Exploring a minibinder's interface with a HicB-like antitoxin

The surface this minibinder covers is a helix dotted with acidic residues, a neighboring strand and nearby loops. It belongs to a bacterial HicB-like antitoxin domain-containing protein.

Target: MRYPIVVHKDSDSDYGVTVPDIPGCFSAGDTLDTAIENAIEAIECHVEGLLIDGEDIPQPGFAEVHHQNPDFEGGTWAIASVDLSKLSGKAKRINITVPERLLTKIDAKATELGENRSNFLVTAAMEYMSKSV

Starting 75-residue binder: MKYKDSSDEELVKDFADFYSEYREKGYTLREIYRMFIEEYKLNSEERKVIRYQASYVTSGKKPDFDEILKVLKVR

All structures and outcomes here are computed predictions, not laboratory measurements. Every mutation is in the binder, and each mutant is built from and compared with the best design so far.

1. Does lysine 61 to methionine damage the interface? This loop lysine only grazes target Phe26. Prediction: No, binding likely holds. Methionine rests against target Ala28, while one hydrogen bond is gained elsewhere and another lost. The starting design stays.

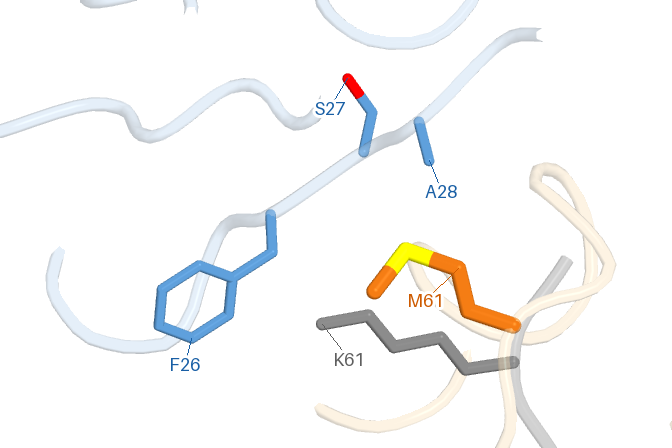
Lysine 61 to methionine near target Phe26 and Ala28, with the old side chain gray, the new one orange and target residues blue. In every panel, a dashed line is a polar contact in that particular model; a bond that most other predictions lack is treated as absent in the text.

2. Could alanine 54 to glutamate boost affinity? The alanine, in helix 3, brushes target Cys45. Prediction: No, binding likely stays level. Glutamate meets Cys45 and hydrogen-bonds to the backbone of target His46, but losses elsewhere may offset the gains. Alanine stays.

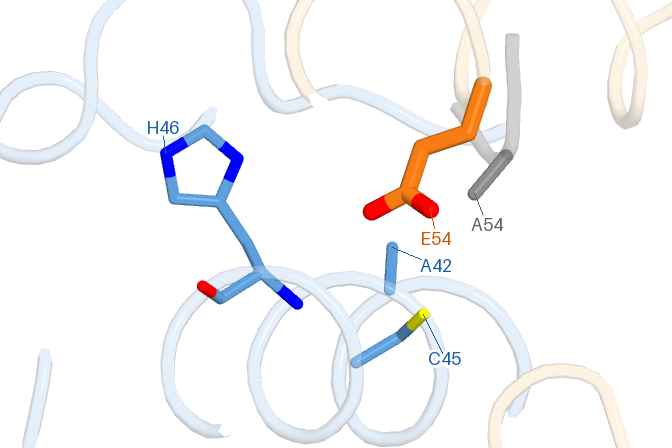
Alanine 54 to glutamate, with target Ala42, Cys45 and His46.

3. How should tyrosine 56 to phenylalanine compare with the best design so far? This helix 3 ring lies against target Phe26. Prediction: Binding is likely comparable. Phenylalanine makes the same contact, suggesting the hydroxyl adds little. The mutation is not kept.

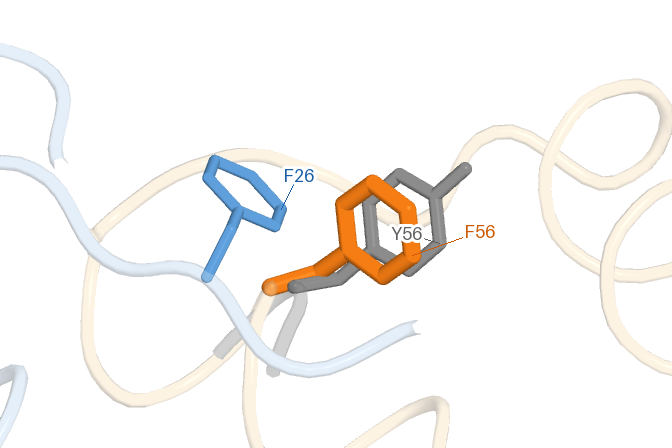
Tyrosine 56 to phenylalanine, with target Phe26.

4. Would arginine 30 to lysine make a stronger or weaker candidate? From helix 2, arginine touches target Glu48 and Leu87, forming a salt bridge with the glutamate. Prediction: Neither; it seems equivalent. Lysine keeps the Leu87 contact and pairs with target Glu44, apparently trading one salt bridge for another. Arginine stays.

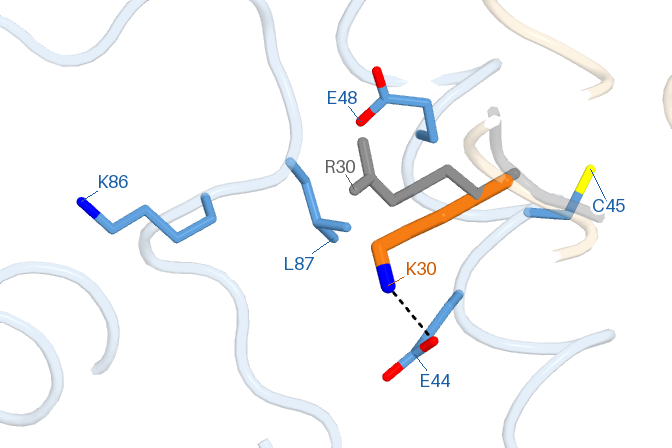
Arginine 30 to lysine, with target Glu44, Glu48 and Leu87.

5. What happens to binding with threonine 58 to isoleucine? This helix 3 threonine hydrogen-bonds through its backbone to target Asn38. Prediction: It likely goes up sharply. Isoleucine keeps that bond and nestles against target Asn38 and Glu41, while binder Ser59 gains a hydrogen bond to the backbone of target Ala28. Even polar side chains have carbon stems, and the larger, nonpolar isoleucine probably covers them better. This mutant becomes the best design so far.

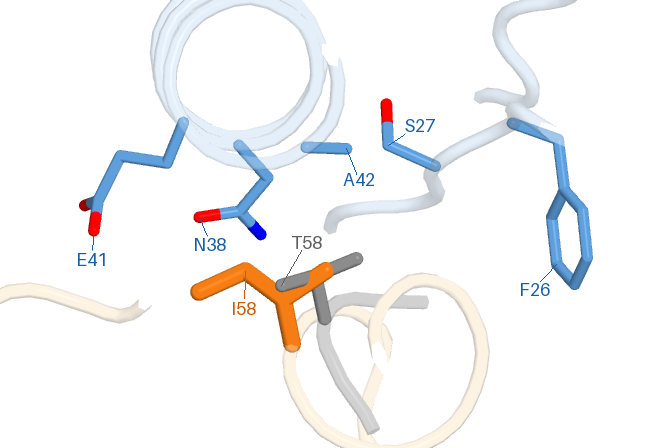
Threonine 58 to isoleucine, with target Asn38, Glu41 and Ala42.

6. Does serine 44 to lysine harm the interface? The serine, in helix 3, just reaches target Asp53. Prediction: No, binding likely holds. Lysine leans on Asp53 without forming a salt bridge, which may be why the extra charge earns little. Serine stays.

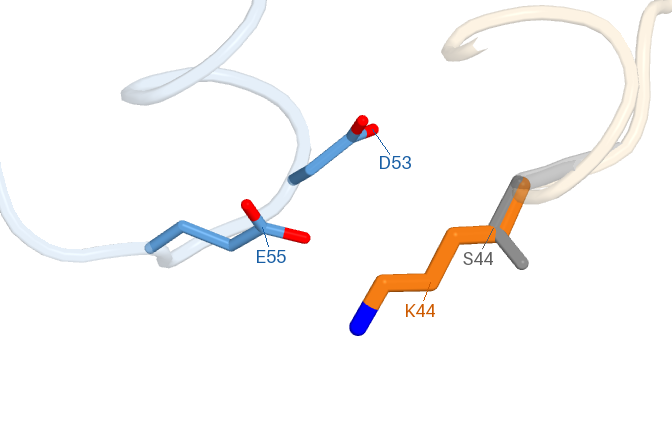
Serine 44 to lysine, with target Asp53 and Glu55.

7. Could tyrosine 56 to phenylalanine boost affinity now that the binder carries Ile58? The tyrosine still sits against target Phe26. Prediction: No, binding likely stays level. Again the contact survives, so either ring seems to serve. Tyrosine remains.

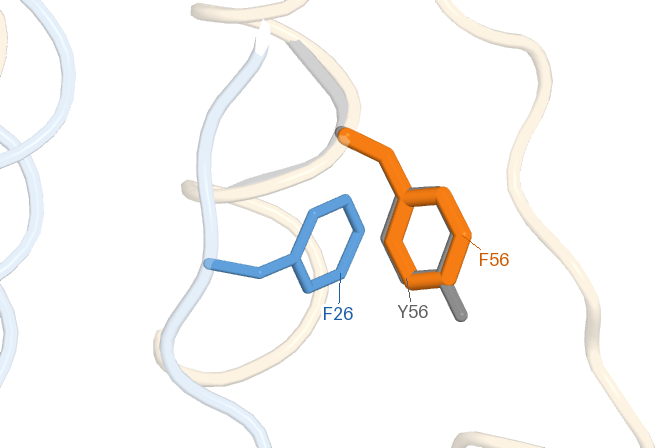
Tyrosine 56 to phenylalanine beside target Phe26.

8. What is expected from combining tyrosine 33 to isoleucine, arginine 34 to lysine, alanine 54 to isoleucine and serine 59 to glycine? In helix 2, the tyrosine covers target Cys45 and Gly49, and the arginine pairs with target Glu48. In helix 3, the alanine grazes Cys45 and the serine meets target Ser27 and Ala28. Prediction: Binding is likely severely impaired. No reliable bound arrangement emerges, so contacts cannot explain the drop. Lost packing or crowding is plausible, but no single mutation can be blamed. None is kept.

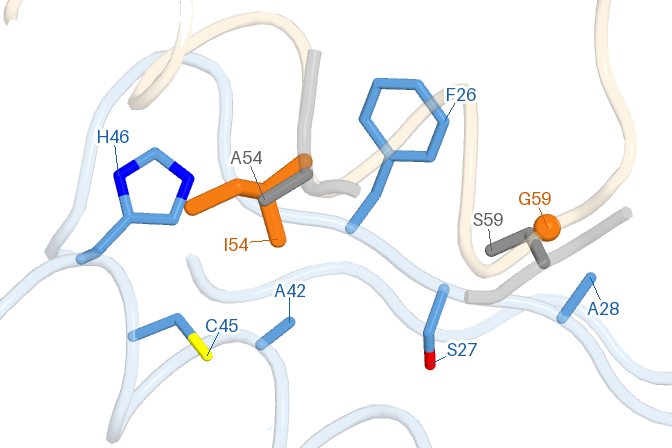
Serine 59 to glycine and alanine 54 to isoleucine, with target Ser27, Ala28 and Cys45.

9. Would leucine 29 to phenylalanine, arginine 30 to aspartate, tyrosine 33 to phenylalanine and serine 55 to asparagine make a stronger or weaker candidate? The first three, in helix 2, line the target helix around Cys45; the serine, in helix 3, hydrogen-bonds to the target backbone at Gly24 and Phe26. Prediction: Much weaker, it seems. The binder cannot be placed with confidence. Aspartate might be repelled by target Glu44 and Glu48, though its effect is not isolated. The set is dropped.

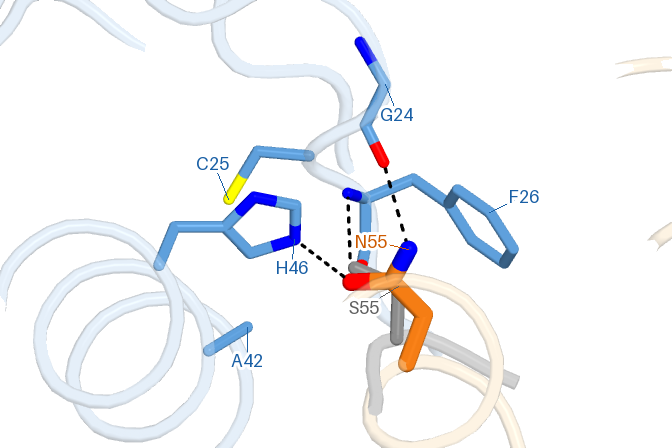
Serine 55 to asparagine, with target Gly24, Phe26 and His46.

10. What happens to binding with lysine 48 to tyrosine? This helix 3 lysine forms a salt bridge with target Glu55. Prediction: It likely stays put. Tyrosine finds no lasting partner on the target, suggesting the bridge is dispensable. Lysine is retained.

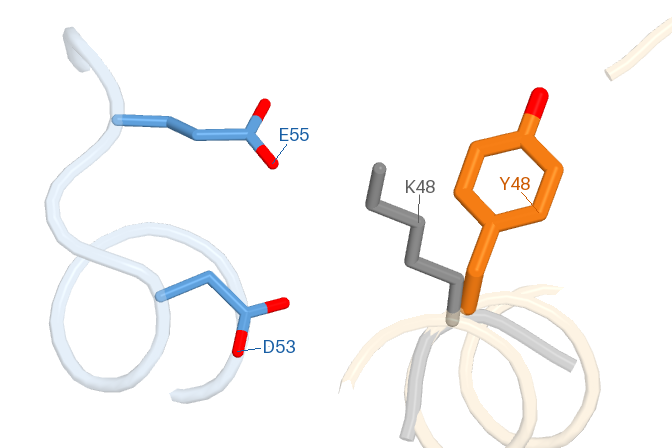
Lysine 48 to tyrosine, with target Asp53 and Glu55.

11. Do aspartate 8 to tyrosine, arginine 23 to valine, lysine 41 to glutamine and tyrosine 56 to phenylalanine damage the interface? The helix 1 aspartate and loop lysine lack stable target contacts. The helix 1 arginine pairs with target Glu41, and the tyrosine meets target Phe26. Prediction: No, binding likely holds. Of the new residues, only phenylalanine engages the target, again at Phe26. The salt bridges from binder positions 23 and 48 disappear, as does Ile58's hydrogen bond, so these links appear nonessential. The design is left unchanged.

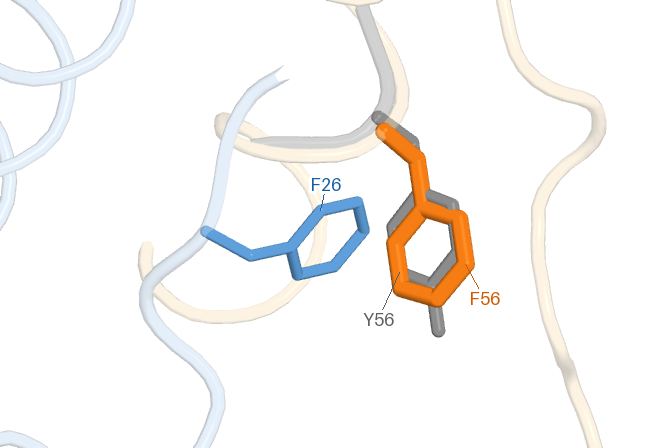
Tyrosine 56 to phenylalanine, shown with target Phe26.

12. Could arginine 51 to methionine boost affinity? This helix 3 arginine stretches across target His46, Gly49 and Leu50 and pairs with target Asp53. Prediction: No, binding likely stays level. Methionine loses the salt bridge but preserves the packing, suggesting that a long side chain matters more here than charge. Arginine stays.

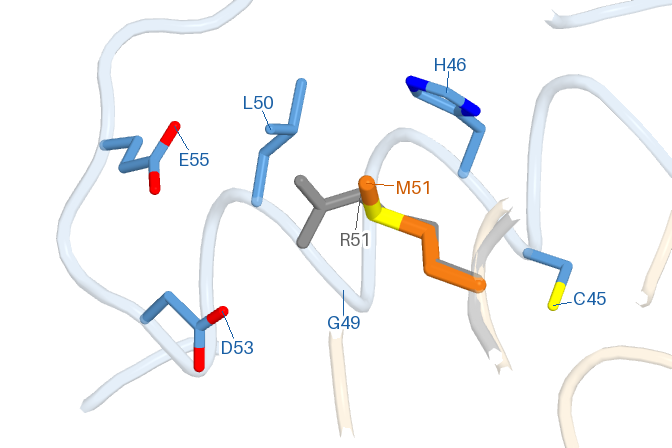
Arginine 51 to methionine, with target His46, Gly49, Leu50 and Asp53.

13. How should serine 55 to aspartate compare with the best design so far? The serine touches target Phe26 and hydrogen-bonds to the backbone there and at Gly24. Prediction: Binding is likely comparable. Aspartate keeps the Phe26 contacts and swaps the Gly24 bond for one with target His46, apparently an even exchange. It is not adopted.

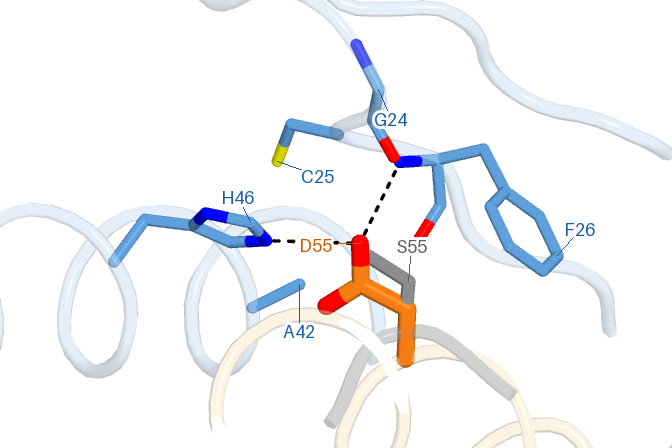
Serine 55 to aspartate, with target Gly24, Phe26 and His46.

14. Would arginine 34 to glutamine, serine 44 to glycine, serine 55 to aspartate and serine 59 to asparagine make a stronger or weaker candidate? The arginine pairs with target Glu48, serine 44 skims target Asp53, and the other serines hydrogen-bond to the target strand. Prediction: Far weaker, it seems. There is no trustworthy complex to inspect. The aspartate is tolerated alone, which points to the other mutations or to the combination. All four are discarded.

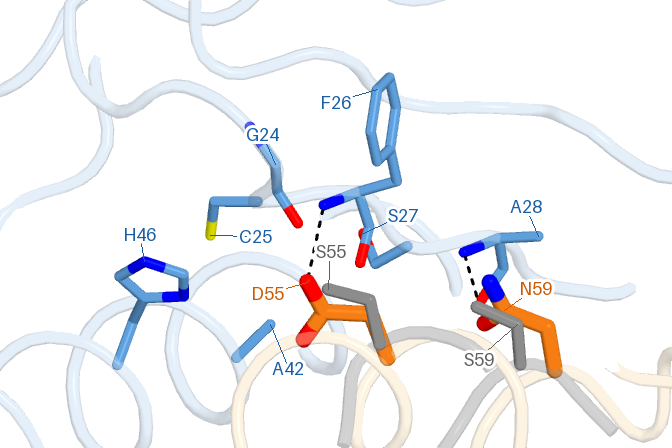
Serine 55 to aspartate and serine 59 to asparagine, with target Phe26, Ser27, Ala28 and His46.

15. What happens to binding with arginine 23 to glutamine, arginine 30 to methionine, isoleucine 37 to leucine and tyrosine 52 to methionine? Arginine 23 pairs with target Glu41, and arginine 30 contacts target Glu44, Cys45, Glu48, Lys86 and Leu87. The helix 2 isoleucine meets target Ile52, and the helix 3 tyrosine covers target Gly24 and His46. Prediction: It likely goes down. Binder Leu37 keeps its partner, but Gln23 loses the salt bridge, Met30 retains only Glu48, Lys86 and Leu87, and Met52 scarcely reaches the target. Thinner packing overall may be responsible. The set is not kept.

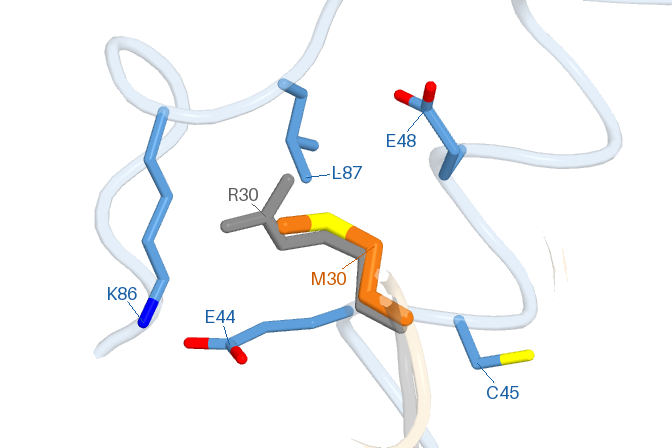
Arginine 30 to methionine, with target Glu48, Lys86 and Leu87.

16. Do tyrosine 3 to glutamate, threonine 28 to serine, arginine 30 to tyrosine and arginine 75 to glutamine damage the interface? Arginine 30 spans the target's helix and its Lys86 loop. The others sit in binder loops, where threonine grazes target Glu41 and the remaining two make no persistent contact. Prediction: No, they likely benefit binding. Binder Tyr30 lies against target Glu44, Cys45, Glu48, Lys86 and Leu87, the loop positions gain no contacts, and binder Ser55 loses its bond to target Gly24. The broad ring plausibly fills this site well, though no mutant tests it alone. All four mutations are carried forward.

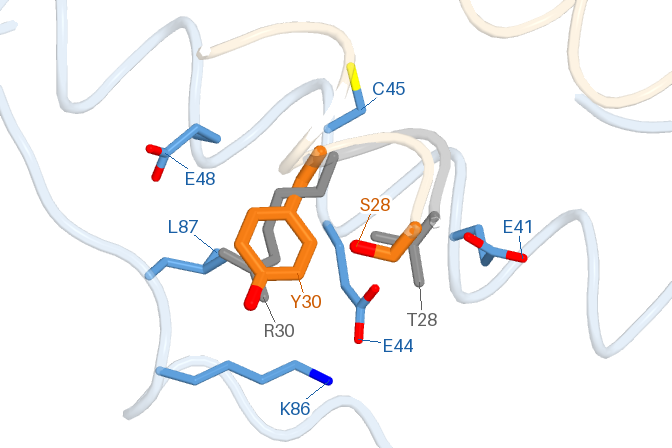
Arginine 30 to tyrosine and threonine 28 to serine, with target Glu41, Glu44, Glu48 and Leu87.

The best design overall combines mutants 5 and 16. Its interface is modelled with confidence, and it is predicted to bind far better than the start.

Final binder: MKEKDSSDEELVKDFADFYSEYREKGYSLYEIYRMFIEEYKLNSEERKVIRYQASYVISGKKPDFDEILKVLKVQ

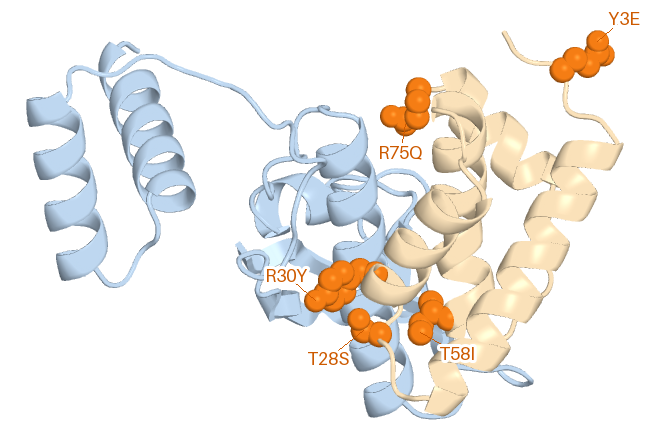
The final complex, with the target pale blue, the binder pale orange and side chains that differ from the start as orange spheres.

What does this target want? The predictions favor close packing along its acidic helix. The clearest gain is nonpolar isoleucine at binder position 58, against target Asn38 and Glu41. Tyrosine at 30 is also favored, with less certain credit. Binder Leu29, Tyr33, Ile37 and Tyr52 supply further nonpolar and aromatic contacts, alongside a long side chain, arginine or methionine, at 51.

Along the target strand, the predictions favor keeping an aromatic ring at binder position 56 and small hydrogen-bonding residues nearby: serine or aspartate at 55, and serine at 59. Salt bridges from binder positions 23, 48 and 51 appear optional.

The predictions disfavor changing several packing or anchoring residues together. Each of the steepest drops involves binder Tyr33 or Arg34, the partner of target Glu48, along with Ser55 or Ser59, so avoid disturbing the contacts with the helix and the strand at once.